Mutating an antibody Fv against UPF0125 protein HD_1828

The surface covered by this antibody lay on UPF0125 protein HD_1828 of Haemophilus ducreyi, where a helical patch bearing exposed leucines adjoins a loop of mixed charged and greasy side chains. All structures and binding outcomes here were computational estimates, and none was measured.

Target sequence: MVSESSQIVVEIIYAYPDQYFLKKISLDQPTTIQNVILQSGILAKYTEIDLRINKVGIFSRPAKLTDYVAHGDRIEIYRPLVADPKEIRRKRAAEQAQKA

Starting Fv: VH: QVQLLESGAVLARPGTSVKISCKASGFSVSDYDIHWVKQRPGQGLEWIGGNEKKFGKIMYDPKFQGRVTITADTSTSTVFMELSSLRSEDTAVYYCARVDFLSFAYWGQGTLVTVSS VL: DIQMTQSPSSLSASVGDRVTITCKASQDVLLALSWYQQKPEKAPKSLIYYIINLADGVPSRFSGSGSGTDYTLTISSLQPEDFATYYCLQSAESPFTFGGGTKVEIK

Binder residues are marked HC (heavy chain) or LC (light chain) and numbered sequentially along each chain; unmarked residues belong to the target.

At the start, LC Leu30, LC Leu31, LC Tyr50 and LC Ile52 lay over the target's leucines, among them Leu38, Leu43 and Leu51. HC Phe101 rested on Ala44 and Thr47. Along the target loop, HC Glu52 paired with Arg52, HC Lys54 paired with Asp50, and HC Phe55 leaned on Arg52 and Ile53. This Fv was the first working design, and each design was built from and compared with the working design of the moment.

1. HC Ala105Ser with LC Ala32Phe was predicted to diminish binding. Neither alanine had made a steady target contact, and the mutant could not be placed reliably, so there were no new contacts to explain the loss or assign it to either mutation. The starting Fv was retained.

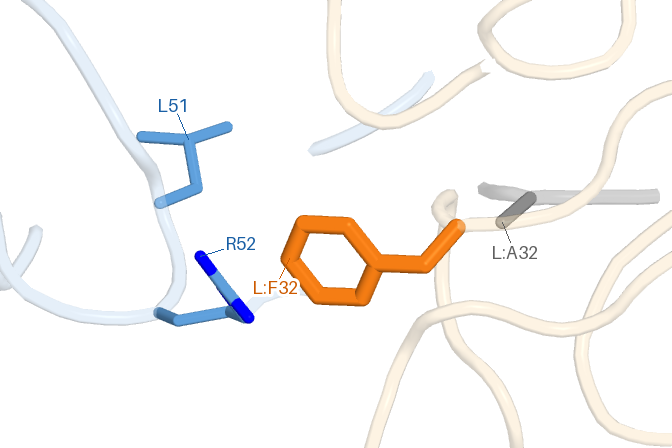
LC Ala32Phe near target Leu51 and Arg52, with the old side chain gray, the new one orange and the target's residues blue. These views use one predicted model apiece and draw its polar contacts as dashes; some don't hold up in repeat predictions, and the text doesn't count them.

2. LC Ser91Asn gave a predicted gain and became the working design. The CDR-L3 serine had only grazed Arg52, whereas the asparagine formed a backbone hydrogen bond with it. The binder also shifted, bringing HC Lys54 against Ile53 while parting LC Leu30 from Leu51 and LC Leu31 from Leu65. A firmer polar hold on Arg52 may have outweighed the lost packing.

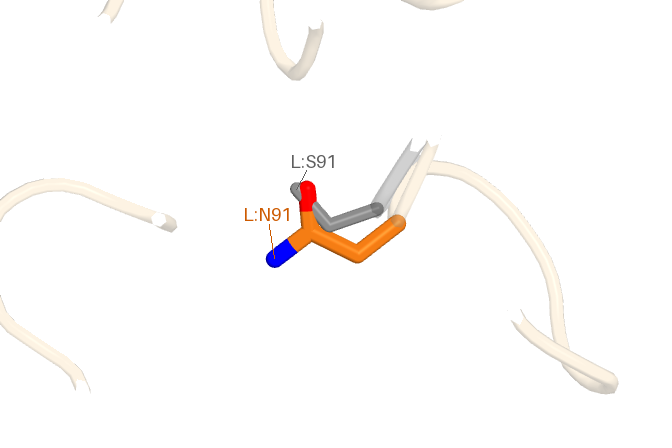
LC Ser91Asn, with the earlier binder superposed on this design's pose and no target residue near enough to draw.

3. HC Phe101Trp with LC Asp28Met was expected to be a much weaker binder and was dropped. The CDR-H3 phenylalanine had rested on Thr47, and the CDR-L1 aspartate had just brushed Thr66. No dependable model of the complex emerged. The larger indole may have fitted poorly, but its effect could not be separated from the methionine's.

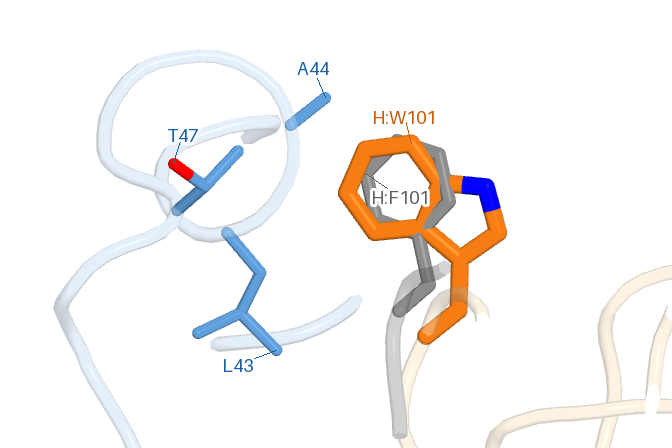
HC Phe101Trp beside target Leu43, Ala44 and Thr47.

4. HC Lys53Asp, in CDR-H2, brought a large predicted loss and was discarded. The lysine had no consistent target partner, and the mutant's placement was uncertain. Reversing the charge next to HC Glu52 might have disturbed that loop, though the contacts offered no explanation.

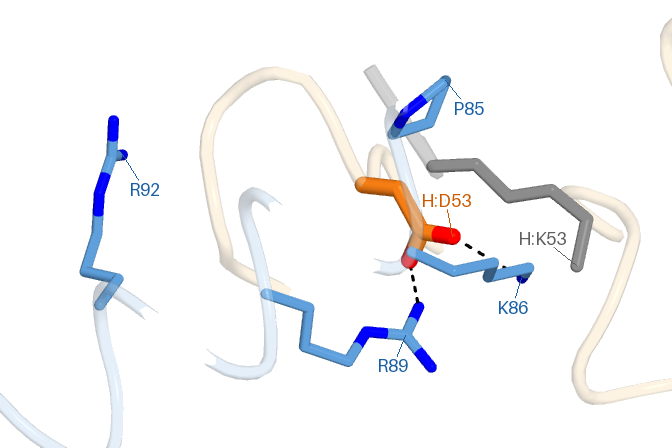
HC Lys53Asp with target Pro85, Lys86, Arg89 and Arg92.

5. HC Phe55Leu with LC Ala32Phe was predicted to boost binding, and both were carried forward. The smaller HC Leu55 kept Ile53 but released Arg52, while LC Phe32 reached Leu51, Arg52 and Leu65, which the alanine had not. An aromatic ring suits such a spot, since it can cover both leucines and the flat face of an arginine. The binder moved again, and HC Phe101 gained Ala44 and Tyr46. In exchange, HC Glu52 came close to the like-charged Asp50, and the HC Lys54–Asp50 salt bridge, the LC Leu30–Leu65 contact and a backbone hydrogen bond from LC Gly66 to Gln34 disappeared. LC Ala32Phe had also been part of design 1, so its value may have depended on the accompanying mutations.

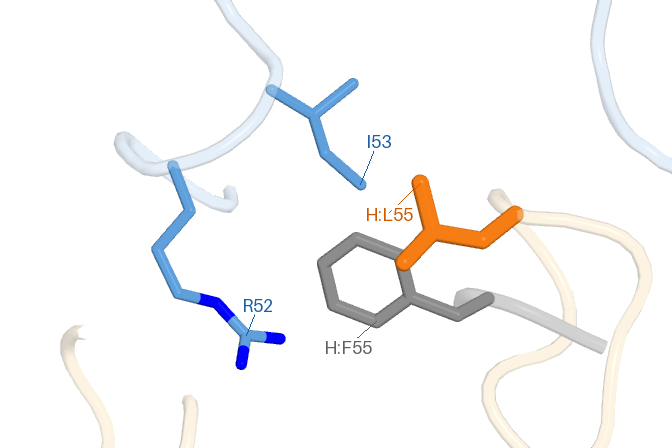
HC Phe55Leu beside target Arg52 and Ile53.

6. For HC Ile34Ser with HC Leu102Asn, the predicted loss was large, and the working design stood. HC position 34, in CDR-H1, made no steady target contact in either form. HC Leu102 had lain against Asp50 and Arg52; the asparagine traded this for a hydrogen bond to Arg52, and HC Phe101 lost Tyr46. Charged side chains have nonpolar stems, and covering them may have mattered more than the new bond.

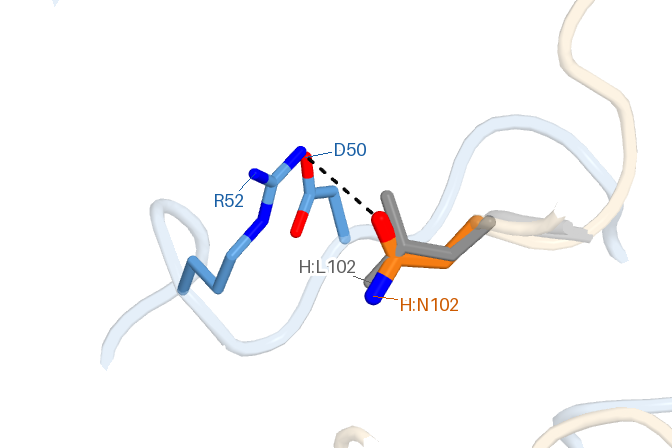
HC Leu102Asn beside target Asp50 and Arg52.

7. HC Ile34Ser with LC Val29Ile was expected to be a stronger binder and became the working design. Neither position engaged the target steadily before or after, but a salt bridge appeared between HC Asp31 and Arg90. The benefit was presumably indirect, perhaps through the shapes of CDR-H1 and CDR-L1, and could not be credited to one mutation. Because HC Ser34 was tolerated here, HC Leu102Asn became the likelier cause of the result in design 6.

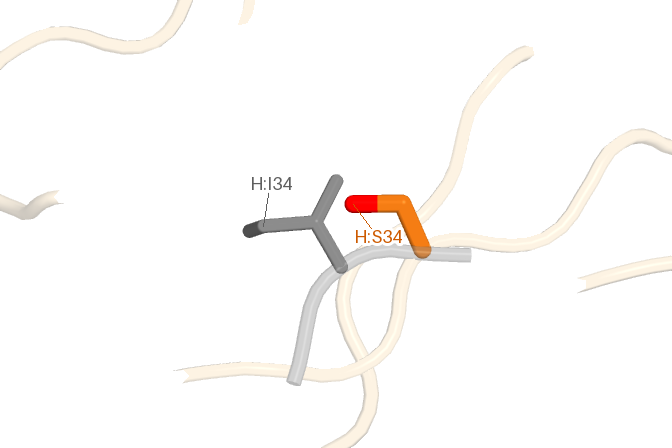
HC Ile34Ser, with no target residue near enough to draw.

8. LC Asp28His was predicted to diminish binding and was not kept. The aspartate's glancing contact with Thr66 vanished, and the histidine found no replacement. Losing the negative charge may have mattered, but so small a contact change explained little.

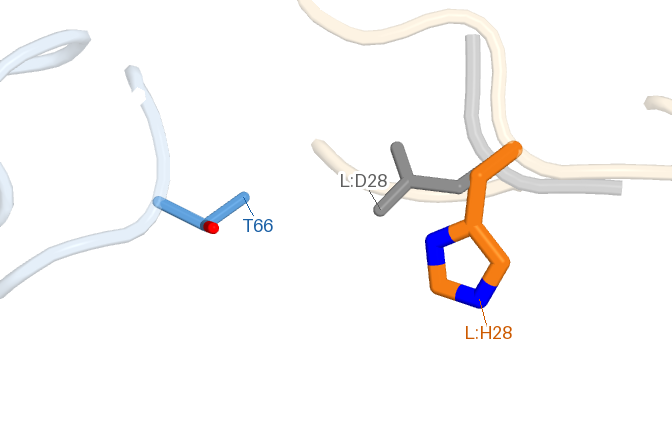
LC Asp28His near target Thr66.

9. LC Tyr49Trp, in the framework, gave a predicted loss and was set aside. The tyrosine had sat against Ala44, and the tryptophan added Leu43. However, HC Phe101 lost Tyr46 and its backbone hydrogen bond to Thr47, and the HC Asp31–Arg90 salt bridge broke. The bigger ring probably made its extra contact at the expense of the heavy chain's fit.

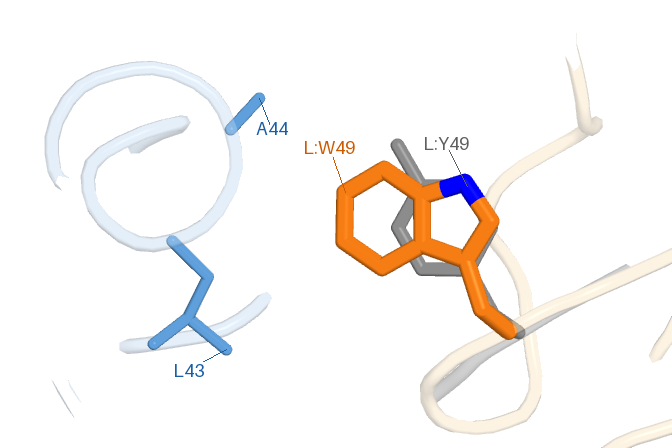
LC Tyr49Trp beside target Leu43 and Ala44.

10. HC Phe101Arg with HC Leu102Asn was expected to be a weaker binder, leaving the working design unchanged. The phenylalanine had covered Ala44, Tyr46 and Thr47, with a backbone hydrogen bond to the last; the arginine kept only the packing against Thr47. The asparagine again exchanged packing on Asp50 and Arg52 for a hydrogen bond to Arg52, and the salt bridge to Arg90 was lost. Either polar replacement could have loosened CDR-H3.

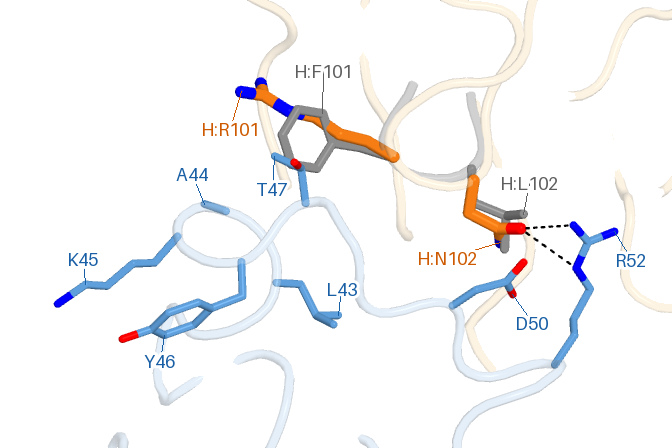
HC Phe101Arg and HC Leu102Asn along target Leu43 to Thr47, Asp50 and Arg52.

11. HC Leu102Tyr was predicted to diminish binding sharply and was dropped. The leucine had fitted against Asp50 and Arg52, but the tyrosine variant yielded no trustworthy arrangement. Taken with the asparagine designs, this suggested a site suited to a nonpolar side chain of moderate size.

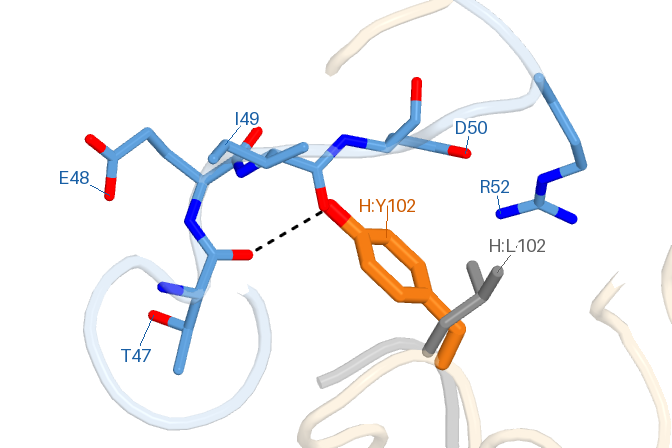
HC Leu102Tyr beside target Thr47 to Asp50 and Arg52.

12. HC Phe101Ile produced a predicted loss and was not adopted. The isoleucine still touched Thr47 but gave up the backbone hydrogen bond, Ala44 and Tyr46, and LC Tyr49 also came off Ala44. Hydrophobicity alone seemed insufficient, as the branched side chain lacked the ring's flat reach.

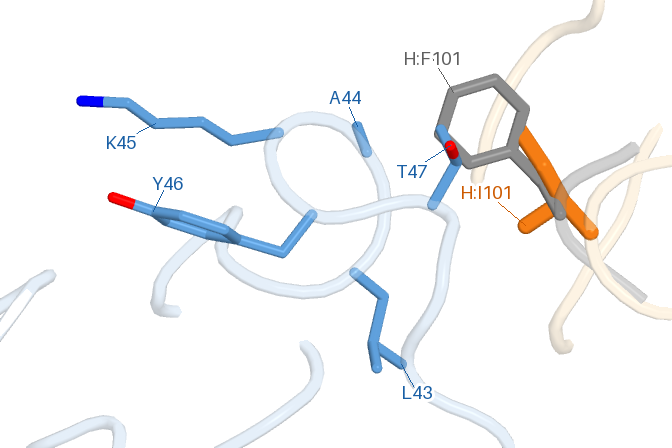
HC Phe101Ile beside target Leu43 to Thr47.

13. HC Phe101Asp was expected to be a far weaker binder and was discarded. Like isoleucine, it kept only the packing on Thr47 and cost LC Tyr49 its contact with Ala44. The salt bridge to Arg90 also went, although HC Lys54 settled against Asp50. Putting a short, charged group on this largely nonpolar patch probably compounded the loss of the ring.

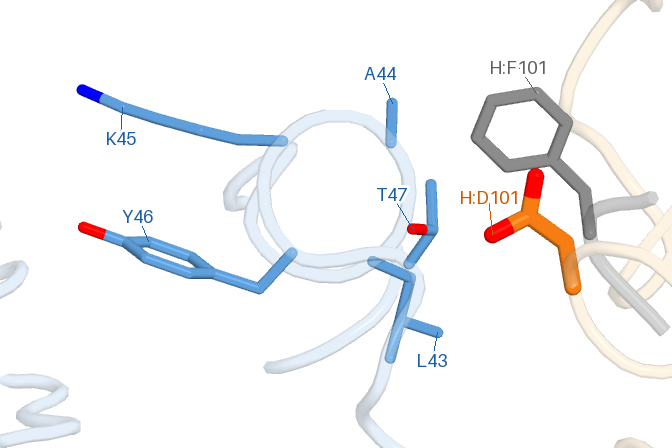
HC Phe101Asp beside target Leu43 to Thr47.

14. With LC Phe96Leu came a large predicted loss, so the working design stayed. The CDR-L3 phenylalanine had only skimmed Arg52, and the leucine had no steady target contact. LC Asn91 gained a hydrogen bond to Arg52 and HC Lys54 met Asp50, but HC Phe101 lost Tyr46 and its bond to Thr47, and HC Asp31 lost Arg90. This position typically lies between the two variable domains, so the ring may have been bracing CDR-H3.

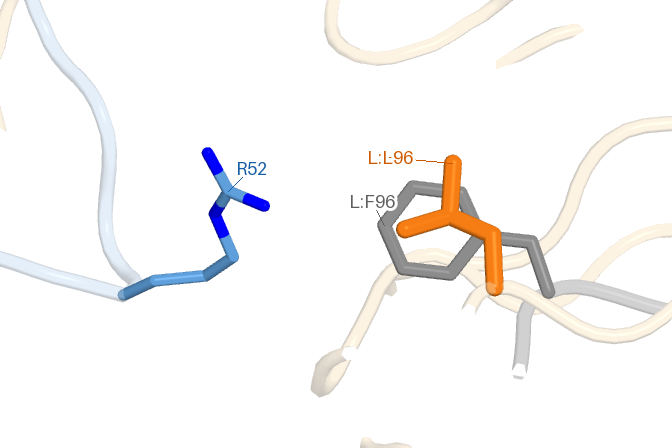
LC Phe96Leu near target Arg52.

15. LC Tyr50Leu was predicted to diminish binding greatly and was not retained. The CDR-L2 tyrosine had both pressed against Leu43 and hydrogen-bonded to the backbone of Ile49. The mutant could not be positioned with confidence. Leucine has neither a ring nor a hydroxyl, and either absence could have mattered.

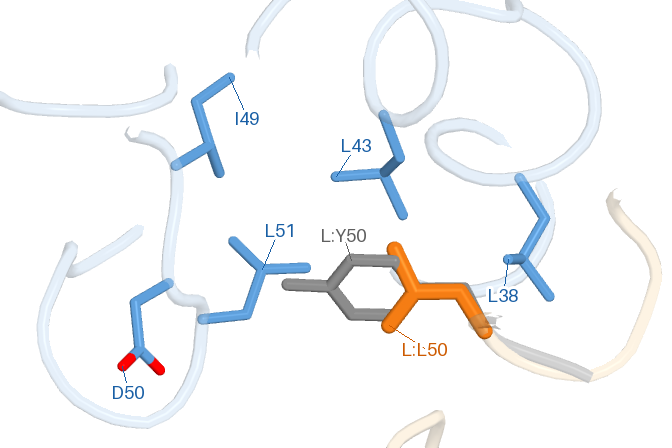
LC Tyr50Leu, with the variant superposed on the earlier design's pose, near target Leu38, Leu43, Ile49, Asp50 and Leu51.

Design 7 was the best overall, carrying HC Ile34Ser, HC Phe55Leu, LC Val29Ile, LC Ala32Phe and LC Ser91Asn. It was expected to be a much stronger binder than the starting Fv, although its modelled interface was only moderately confident.

Final Fv: VH: QVQLLESGAVLARPGTSVKISCKASGFSVSDYDSHWVKQRPGQGLEWIGGNEKKLGKIMYDPKFQGRVTITADTSTSTVFMELSSLRSEDTAVYYCARVDFLSFAYWGQGTLVTVSS VL: DIQMTQSPSSLSASVGDRVTITCKASQDILLFLSWYQQKPEKAPKSLIYYIINLADGVPSRFSGSGSGTDYTLTISSLQPEDFATYYCLQNAESPFTFGGGTKVEIK

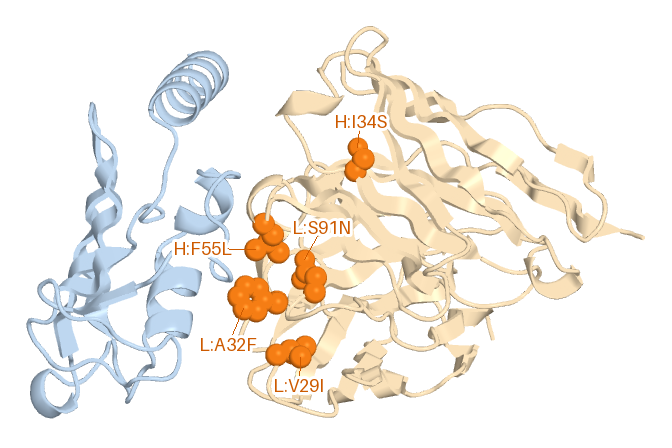
The whole final complex, with the target pale blue, the binder pale orange and the side chains that differ from the start as orange spheres.

For this target, the predictions favored nonpolar cover of the leucine patch, with LC Leu31 and LC Ile52 on Leu38, LC Phe32 on Leu51, and LC Tyr50 on Leu43 with its hydrogen bond to Ile49. They favored phenylalanine at HC 101, spanning Ala44, Tyr46 and Thr47, alongside tyrosine at LC 49. Arg52 was best surrounded by a mixture: a salt bridge from HC Glu52, a backbone hydrogen bond involving LC Asn91, and packing from LC Phe32 and HC Leu102. At the margins, HC Leu55 covered Ile53 and HC Asp31 paired with Arg90.

The predictions argued against larger rings at LC 49 or HC 102, against polar replacements at HC 101 and probably HC 102, and against aliphatic substitutes for the rings at HC 101, LC 50 and LC 96. They also favored keeping HC Lys53 and LC Asp28, which, like LC Phe96, mattered despite little or no target contact.